A glutamate on a helix, flanked by hydrophobic loop residues, marks this site on the ferredoxin subunit of the naphthalene 1,2-dioxygenase system from Burkholderiales. The binder is an antibody Fv, numbered sequentially along each chain. All structures and binding outcomes here are computed, and none has been measured.

Target: MNWIKVASAQELSNDEAKTVNVAGHGVALFRIDDEFFATDSMCTHATALLSEGYIEDGCVECPLHQGRFDVRTGRAMCAPVTVDLRTHTVKREGDDIYVLSPASP

Starting design: VH: QVQLQESGPGLVKPSQTLSLTCSFSGFSLSISKFSVGWIRQPSGKGLEWLAHIRKNDVAFYNPSLKSRLTISKDTSKNQVSLKITSVTAADTAVYFCARLRVSENALDSWGQGTLVTVSS VL: DIQMTQSTSSLSASVGDRVTITCRASQSVHDALNWYQQKPGKAVKLLIYWADRLQSGVPSRFSGSGSGTDYTLTISSLQQEDFATYFCQQKFETPYTFGQGTKLEIK

Structure prediction before any mutation:
């Protein structure tokens, strides 16, 4: 398992997100109230990137439909989504944002 | 029918600010379904994505240019504007605006483009 | 940044030919890959989105395929109006980069 630098903190304002690759895995990186959080990049219900979704009150809305997820926990909050997002561990060191990747085989 | 049209200054001197306007019809930025973005193409070269903007003024920028770019919108006029500060000859290009269909993450309708030349 | 490479910058073909244009990403783009057609003096046209989904109003002779880092646009039977430059674009990770283009020319 390795820490992968994915962004500088200045790349995101609050309620913004971007998609990043973490060792070949697609991850959505969010900034909420000056803290960073990460989930899988794709909505669990449909083919859509969550980084393009509307963010409000710590939740992200899938851009294809109105399903919402809690960004901090990955929990599916309402229909049509029923499956939680996988979350990923994030750390910040100064301006550098890292995501913990799974261990290589 | 979806239409987008770019307007800009044609000629800009180095170090000045380039201002572009996209006027569009057939859709609205007041809903989350659509965004408008800017792409440029230097003569005989490839396309470069610059920025796009969504409802509530949420903006996305090419990171290498972010310090020089400002995108804004006027939803009541169906217009999106782009400013590029401190221009150089490297900013000479045809500038396109295009509609982003957000759920498909695809630029599904483009303007014809407007040439901007940066020359002393 | 994810670089998109179209290894062929120019390709000559005749009407009726099957044409394949390739696009390679420096990292996986997870099917977030679009194809566009550009002709001089014309608005750019979306052909394919999400790697293999045909845009409404685009003829069925166009198709897309691929996954991961390697993607392909295919024109099954080339028509005279298909002579143009074709660009791929990844829409996975900012900056949303384009390939340098493949110009399809009449033989």
């Amino acid at each position: 398992m390795n820490w992968i630098k994915v962004a500088s903190a200045q790349e995101l304002s609050n309620d913004e997100a971007k998609t990043v690759n973490v060792a070949g895995h697609g991850v959505a990186l969010f900034r909420i109230d000056d803290e960073f959080f990460a989930t899988d990049s794709m909505c669990t219900h449909a083919t859509a990137l969550l980084s393009e979704g509307y963010i409000e009150d710590g939740c992200v809305e899938c851009p294809l439909h109105q399903g919402r997820f809690d960004v901090r926990t990955g929990r599916a909050m309402c229909a049509p989504v029923t499956v939680d997002l996988r979350t990923h561990t994030v750390k910040r060191e100064g301006d550098d944002i890292y995501v913990l990747s799974p261990a290589s085989p | 029918q979806v239409q987008l049209q770019e307007s800009g200054p044609g000629l800009v001197k180095p170090s000045q600010t380039l201002s572009l306007t996209c006027s569009f019809s057939g859709f609205s930025l007041s809903i989350s379904k659509f965004s408008v973005g800017w792409i440029r193409q230097p003569s005989g070269k490839g396309l470069e994505w610059l920025a796009h903007i969504r409802k509530n003024d949420v903006a996305f920028y090419n990171p290498s240019l972010k310090s020089r770019l400002t995108i804004s919108k006027d939803t009541s006029k169906n217009q999106v504007s782009l400013k590029i500060t401190s221009v150089t000859a490297a900013d000479t290009a045809v500038y396109f605006c295009a509609r982003l269909r957000v759920s498909e993450n695809a630029l599904d309708s483009w303007g014809q483009g407007t040439l901007v030349t940066v020359s002393s | 940044d994810i670089q998109m490479t179209q290894s062929t910058s120019s390709l000559s073909a005749s009407v009726g030919d099957r044409v394949t244009i390739t696009c390679r990403a420096s990292q996986s783009v997870h099917d977030a890959l679009n194809w566009y057609q550009q002709k001089p003096g014309k608005a750019v046209k979306l052909l394919i989105y999400w790697a293999d989904r045909l845009q409404s109003g685009v003829p069925s002779r166009f198709s897309g395929s691929g996954s991961g880092t390697d993607y392909t646009l295919t024109i099954s039977s080339l028509q005279q109006e298909d002579f143009a430059t074709y660009f791929c674009q990844q829409k996975f990770e900012t900056p949303y980069t384009f390939g340098q283009g493949t110009k399809l020319e009449i033989k």

The starting design is the current lead until a variant displaces it. Its light-chain Trp50 rests against target Met42, Thr47 and Leu49. What does W50S do?

Result: The edit is predicted to impair binding severely, and no reliable pose emerges. Serine probably cannot cover the largely nonpolar patch under the indole ring.

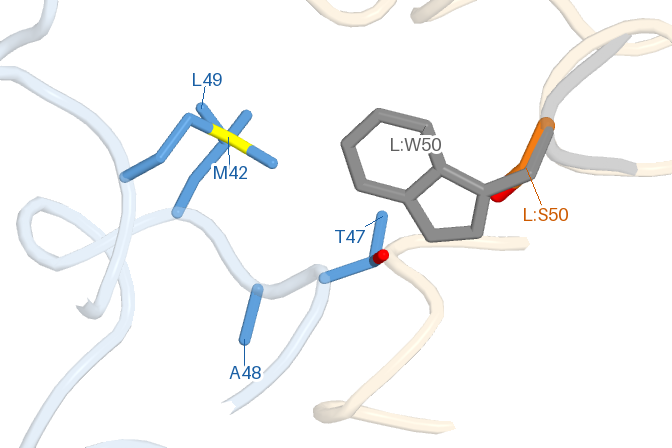
Light-chain W50S is overlaid on the lead's pose, with the old side chain gray, the new one orange, and target Met42, Thr47 and Leu49 blue. These views use one predicted model apiece and draw its polar contacts as dashes; some don't hold up in repeat predictions, and the text doesn't count them.

Light-chain Phe92 lies against target Thr19, Asn21, Gly26 and Leu49, and its backbone hydrogen-bonds to Thr19. How does F92Q fare?

Result: Predicted binding is greatly impaired, with no dependable placement of the antibody. Glutamine has the same backbone, so the likelier loss is the phenyl ring's fit against the target's strands.

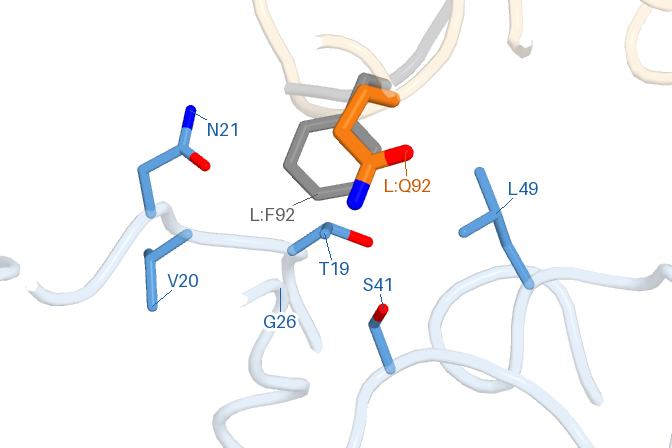
Light-chain F92Q is overlaid on the lead's pose near target Thr19, Asn21, Gly26 and Leu49.

What if both of these light-chain rings, which share target Leu49, change together in W50N/F92Y?

Result: The pair is predicted to impair binding sharply, and the pose is uncertain. Losing tryptophan could suffice, as W50S suggests, so tyrosine's own effect is unknown.

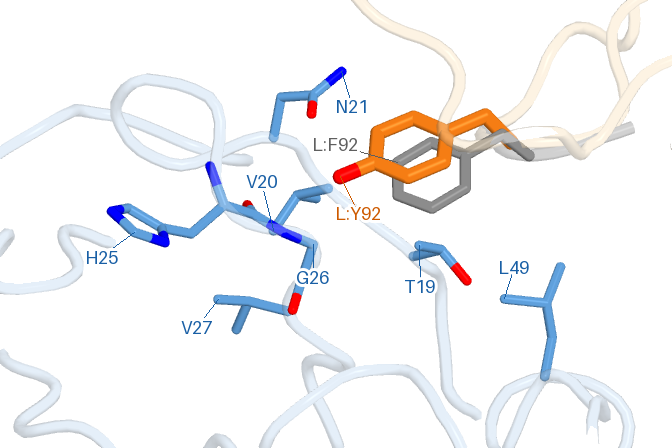
Light-chain F92Y is superimposed on the lead's pose beside target Thr19, Asn21, Gly26 and Leu49.

Heavy-chain Phe60 only grazes target Ala17 and Ser51, while heavy-chain Val102 brushes target Glu52 and Pro63. What follows from F60K/V102I?

Result: This variant is predicted to improve binding and becomes the current lead. Lys60 hydrogen-bonds to the backbones of target Ala17 and Ser51 and lies against Glu52, while Ile102 makes the same faint contacts as valine. A flexible amine suits exposed carbonyls near an acid, which may explain the gain, but neither edit is tested alone.

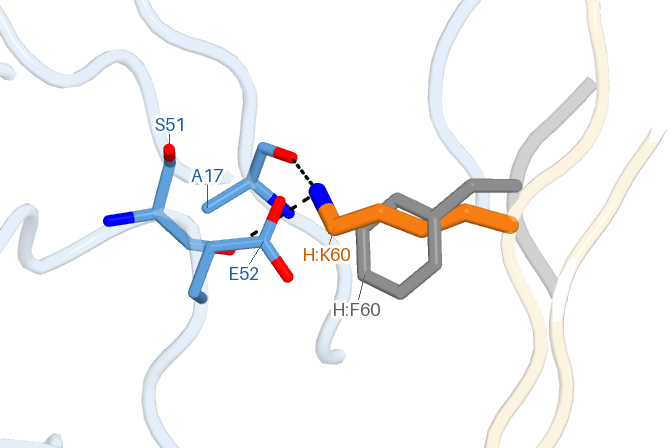
Heavy-chain F60K appears with target Ala17, Ser51 and Glu52.

Heavy-chain His52 now lightly contacts target Glu52, heavy-chain Ser103 meets target Leu64, and light-chain Trp50 covers its nonpolar patch. What happens with heavy-chain H52Y/S103I plus light-chain W50L?

Result: Together they are predicted to impair binding badly, leaving no trustworthy pose. Tryptophan's removal is again a plausible cause, although either heavy-chain edit could contribute.

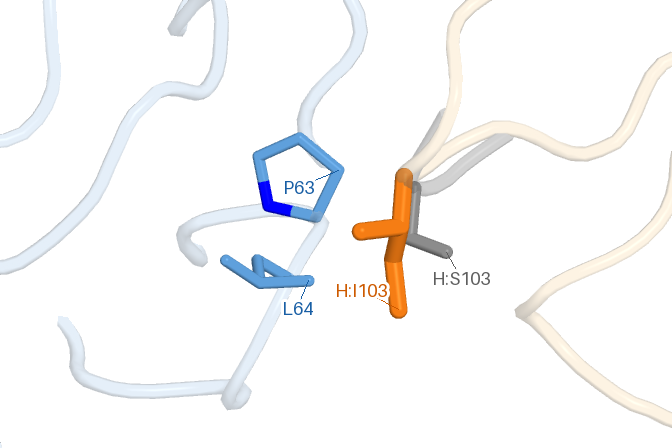
Heavy-chain S103I is overlaid on the lead's pose beside target Pro63 and Leu64.

Light-chain Glu93 leans on target Thr19. What comes of E93Q, which keeps the shape and removes the charge?

Result: In this lead, the edit is predicted to impair binding heavily. The complex has no reliable pose, and the old contact does not explain so large an effect.

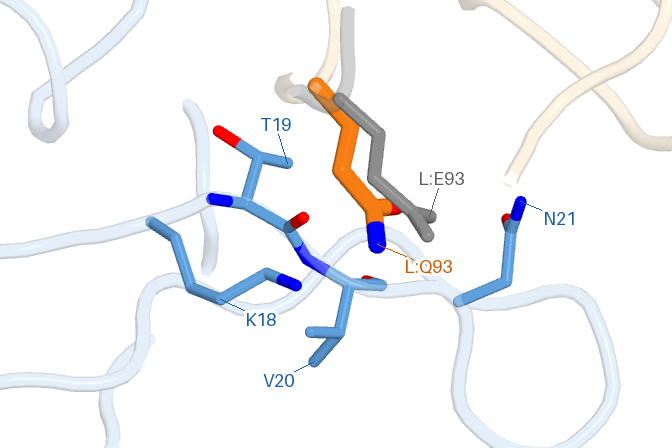
Light-chain E93Q is superimposed on the lead's pose along target Lys18 through Asn21.

Heavy-chain Ile102 just reaches target Glu52 and Pro63. How does the larger side chain of I102F fare?

Result: Modelled binding is strongly impaired, and the antibody's placement is doubtful. The contacts offer no clear reason, and the current lead keeps isoleucine.

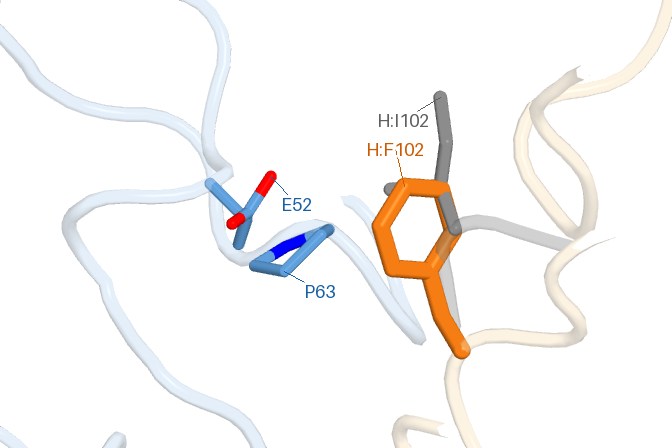
Heavy-chain I102F is shown with target Glu52 and Pro63.

Light-chain Lys91 makes only glancing contact with target Leu49. What does K91R change?

Result: The edit is predicted to improve binding and joins the current lead. Arg91 also merely skims Leu49, so direct contacts do not account for the gain.

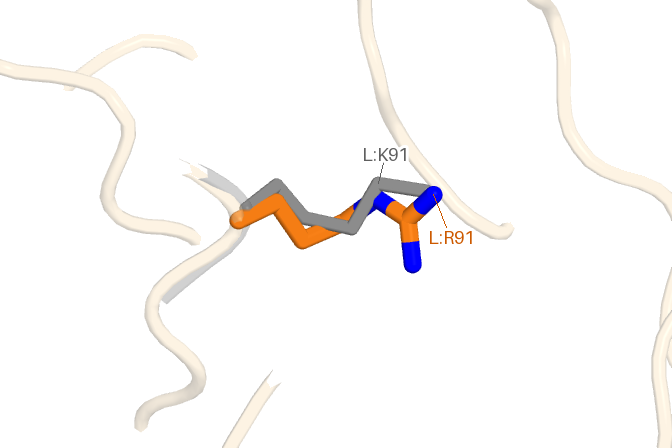
Light-chain K91R is shown with no target residue near enough to draw.

Light-chain His30 hydrogen-bonds to target Asn21 and the Gly24 backbone, and sits against His25. What is the effect of H30N?

Result: A large impairment of binding is predicted. Asn30 makes neither hydrogen bond and only brushes target Gly24, His25 and Gly26, while light-chain Phe92 loses target Leu49. The amide apparently cannot match the imidazole's reach and flat surface.

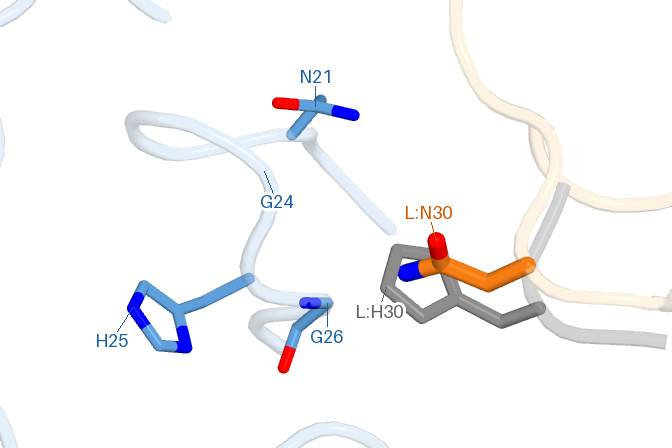
Light-chain H30N appears beside target Asn21, Gly24, His25 and Gly26.

Heavy-chain Ser103 touches target Leu64. How does the more hydrophobic S103V compare?

Result: Predicted binding is essentially unchanged, so serine stays. Valine contacts both Pro63 and Leu64 on the target, a reminder that an added contact need not bring a net benefit.

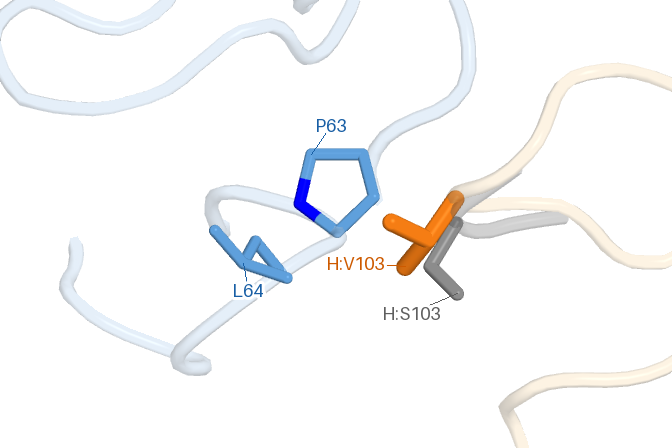
Heavy-chain S103V is shown with target Pro63 and Leu64.

Heavy-chain Arg54 hydrogen-bonds to the backbone of target Glu52. What does reversing its charge with R54E do?

Result: The reversal is predicted to impair binding. The hydrogen bond disappears and the new carboxylate sits near Glu52, where the two acids probably repel. Light-chain Phe92 also loses contact with target Val20.

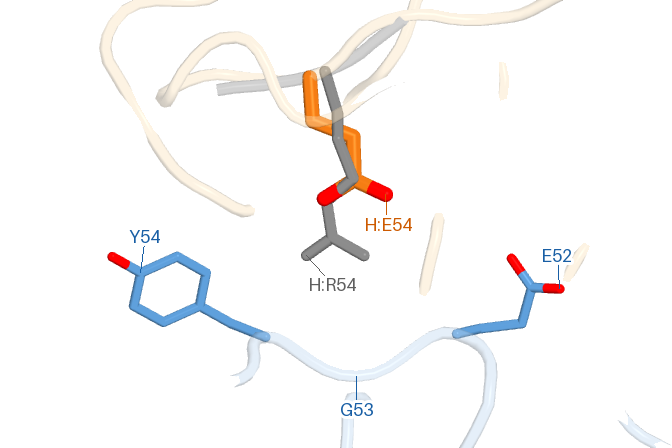
Heavy-chain R54E appears with target Glu52, Gly53 and Tyr54.

In the current lead, heavy-chain Lys60 forms a salt bridge with target Glu52 and a hydrogen bond to the Ser51 backbone. What about K60Q?

Result: Computed binding is impaired, and lysine stays. Glutamine hydrogen-bonds to the backbone of target Ala17 but keeps neither of those interactions, suggesting that polarity alone does not replace lysine's reach and charge.

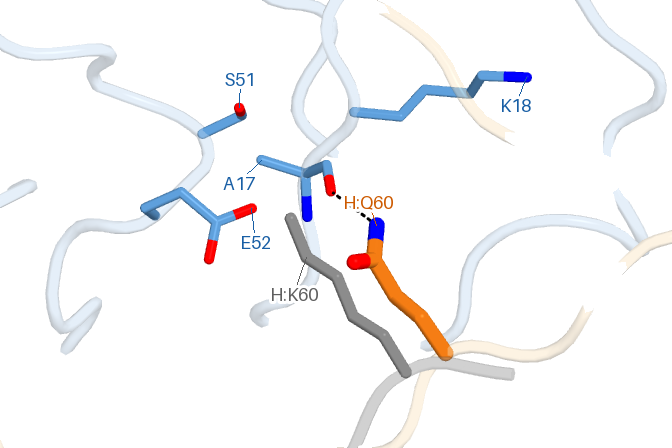
Heavy-chain K60Q is drawn with target Ala17, Ser51 and Glu52.

Light-chain His30 still engages target Asn21, Gly24 and His25. How does a small, branched alcohol fare in H30T?

Result: This edit is predicted to impair binding severely. Thr30 makes no lasting target contact, light-chain Gln27 and Ser28 lose their hydrogen bonds to target Asn21, and light-chain Phe92 loses target Leu49. Both replacements suggest that histidine helps seat the surrounding loops.

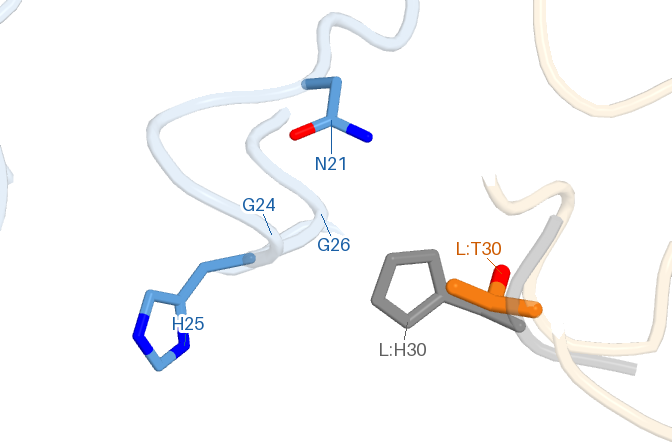
Light-chain H30T is shown beside target Asn21, Gly24, His25 and Gly26.

Light-chain Glu93 still rests on target Thr19. What does E93Q do in the current lead, which carries light-chain Arg91?

Result: Here it is predicted to improve binding, and it is carried forward. Gln93 lies along target Lys18 and Thr19 and hydrogen-bonds to the Thr19 backbone, plausibly because an amide can both donate and accept at a strand's edge. Only K91R separates this variant from the earlier E93Q, so the reversal may reflect coupling within the loop or uncertainty in the prediction.

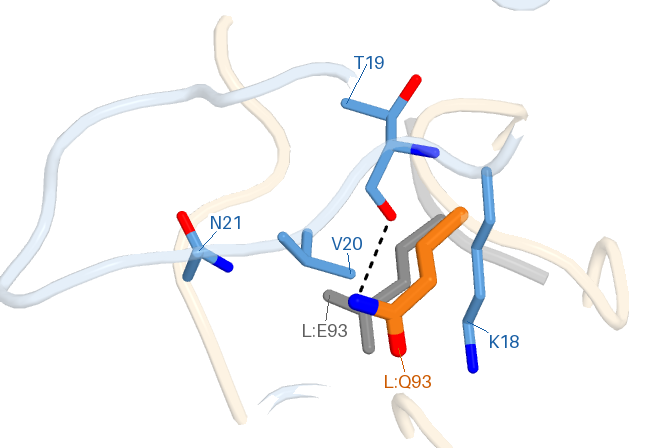
Light-chain E93Q appears along target Lys18 through Asn21.

On the heavy chain, Ser32 grazes target Gln66, Arg101 has no stable target contact, and Ile102 skims target Glu52 and Pro63. What follows from S32D/R101D/I102F?

Result: The combination is predicted to improve binding and becomes the current lead. Phe102 settles against target Glu52, Pro63 and Leu64. Asp32 hydrogen-bonds to target Gln66, despite the like charge of nearby Glu61, and Asp101 has no steady partner on the target.

Elsewhere, heavy-chain His52 gains a hydrogen bond to target Glu52, while heavy-chain Arg54 and Asn56 gain packing against target Pro63 and Tyr54, respectively. Heavy-chain Lys60 gives up its salt bridge, and light-chain Trp50 loses target Leu49. The interface may have shifted to accommodate the ring. Since I102F alone fares poorly in an earlier lead, no single edit can take the credit.

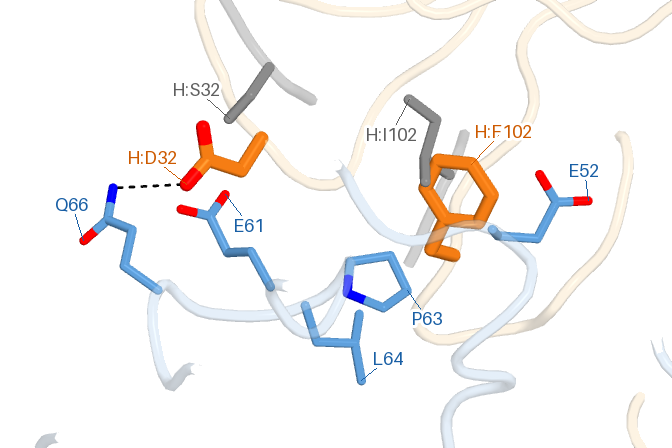
Heavy-chain S32D/I102F is shown with target Glu52, Glu61, Pro63, Leu64 and Gln66.

This last variant is the best overall, with predicted binding greatly improved over the start and a confidently modelled interface. It carries heavy-chain S32D/F60K/R101D/V102F and light-chain K91R/E93Q.

Final design: VH: QVQLQESGPGLVKPSQTLSLTCSFSGFSLSIDKFSVGWIRQPSGKGLEWLAHIRKNDVAKYNPSLKSRLTISKDTSKNQVSLKITSVTAADTAVYFCARLDFSENALDSWGQGTLVTVSS VL: DIQMTQSTSSLSASVGDRVTITCRASQSVHDALNWYQQKPGKAVKLLIYWADRLQSGVPSRFSGSGSGTDYTLTISSLQQEDFATYFCQQRFQTPYTFGQGTKLEIK

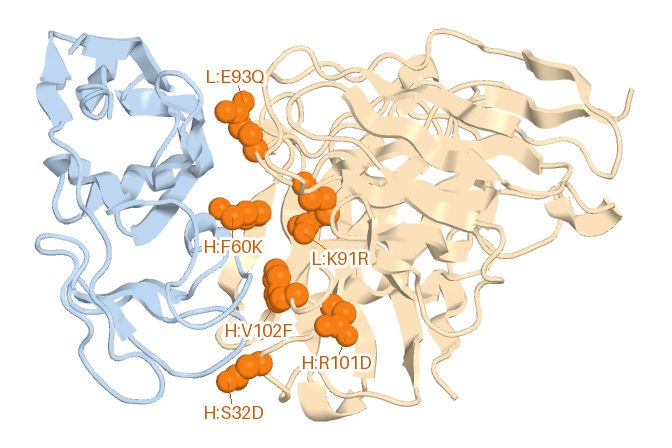
The final complex shows the target in pale blue and the binder in pale orange, with side chains changed from the start as orange spheres.

The predictions favor a binder that surrounds target Glu52 with positive charge and hydrogen-bond donors. In the final model, light-chain Arg91 supplies the salt bridge, heavy-chain His52 and light-chain Tyr96 add hydrogen bonds, and heavy-chain Arg54 and Lys60 bond to the backbone at or beside it. The predictions also favor three light-chain rings: Trp50 over target Met42 and Thr47, Phe92 across target Thr19 through Asn21, and His30 against target Asn21 and His25.

An amide at light-chain position 93 and a phenyl ring at heavy-chain position 102 are favored only alongside other edits, while valine at heavy-chain position 103 brings no expected gain. The changes to avoid, on these predictions, are smaller or nonaromatic replacements for the three light-chain rings, an acid at heavy-chain position 54, and a neutral amide in place of heavy-chain Lys60.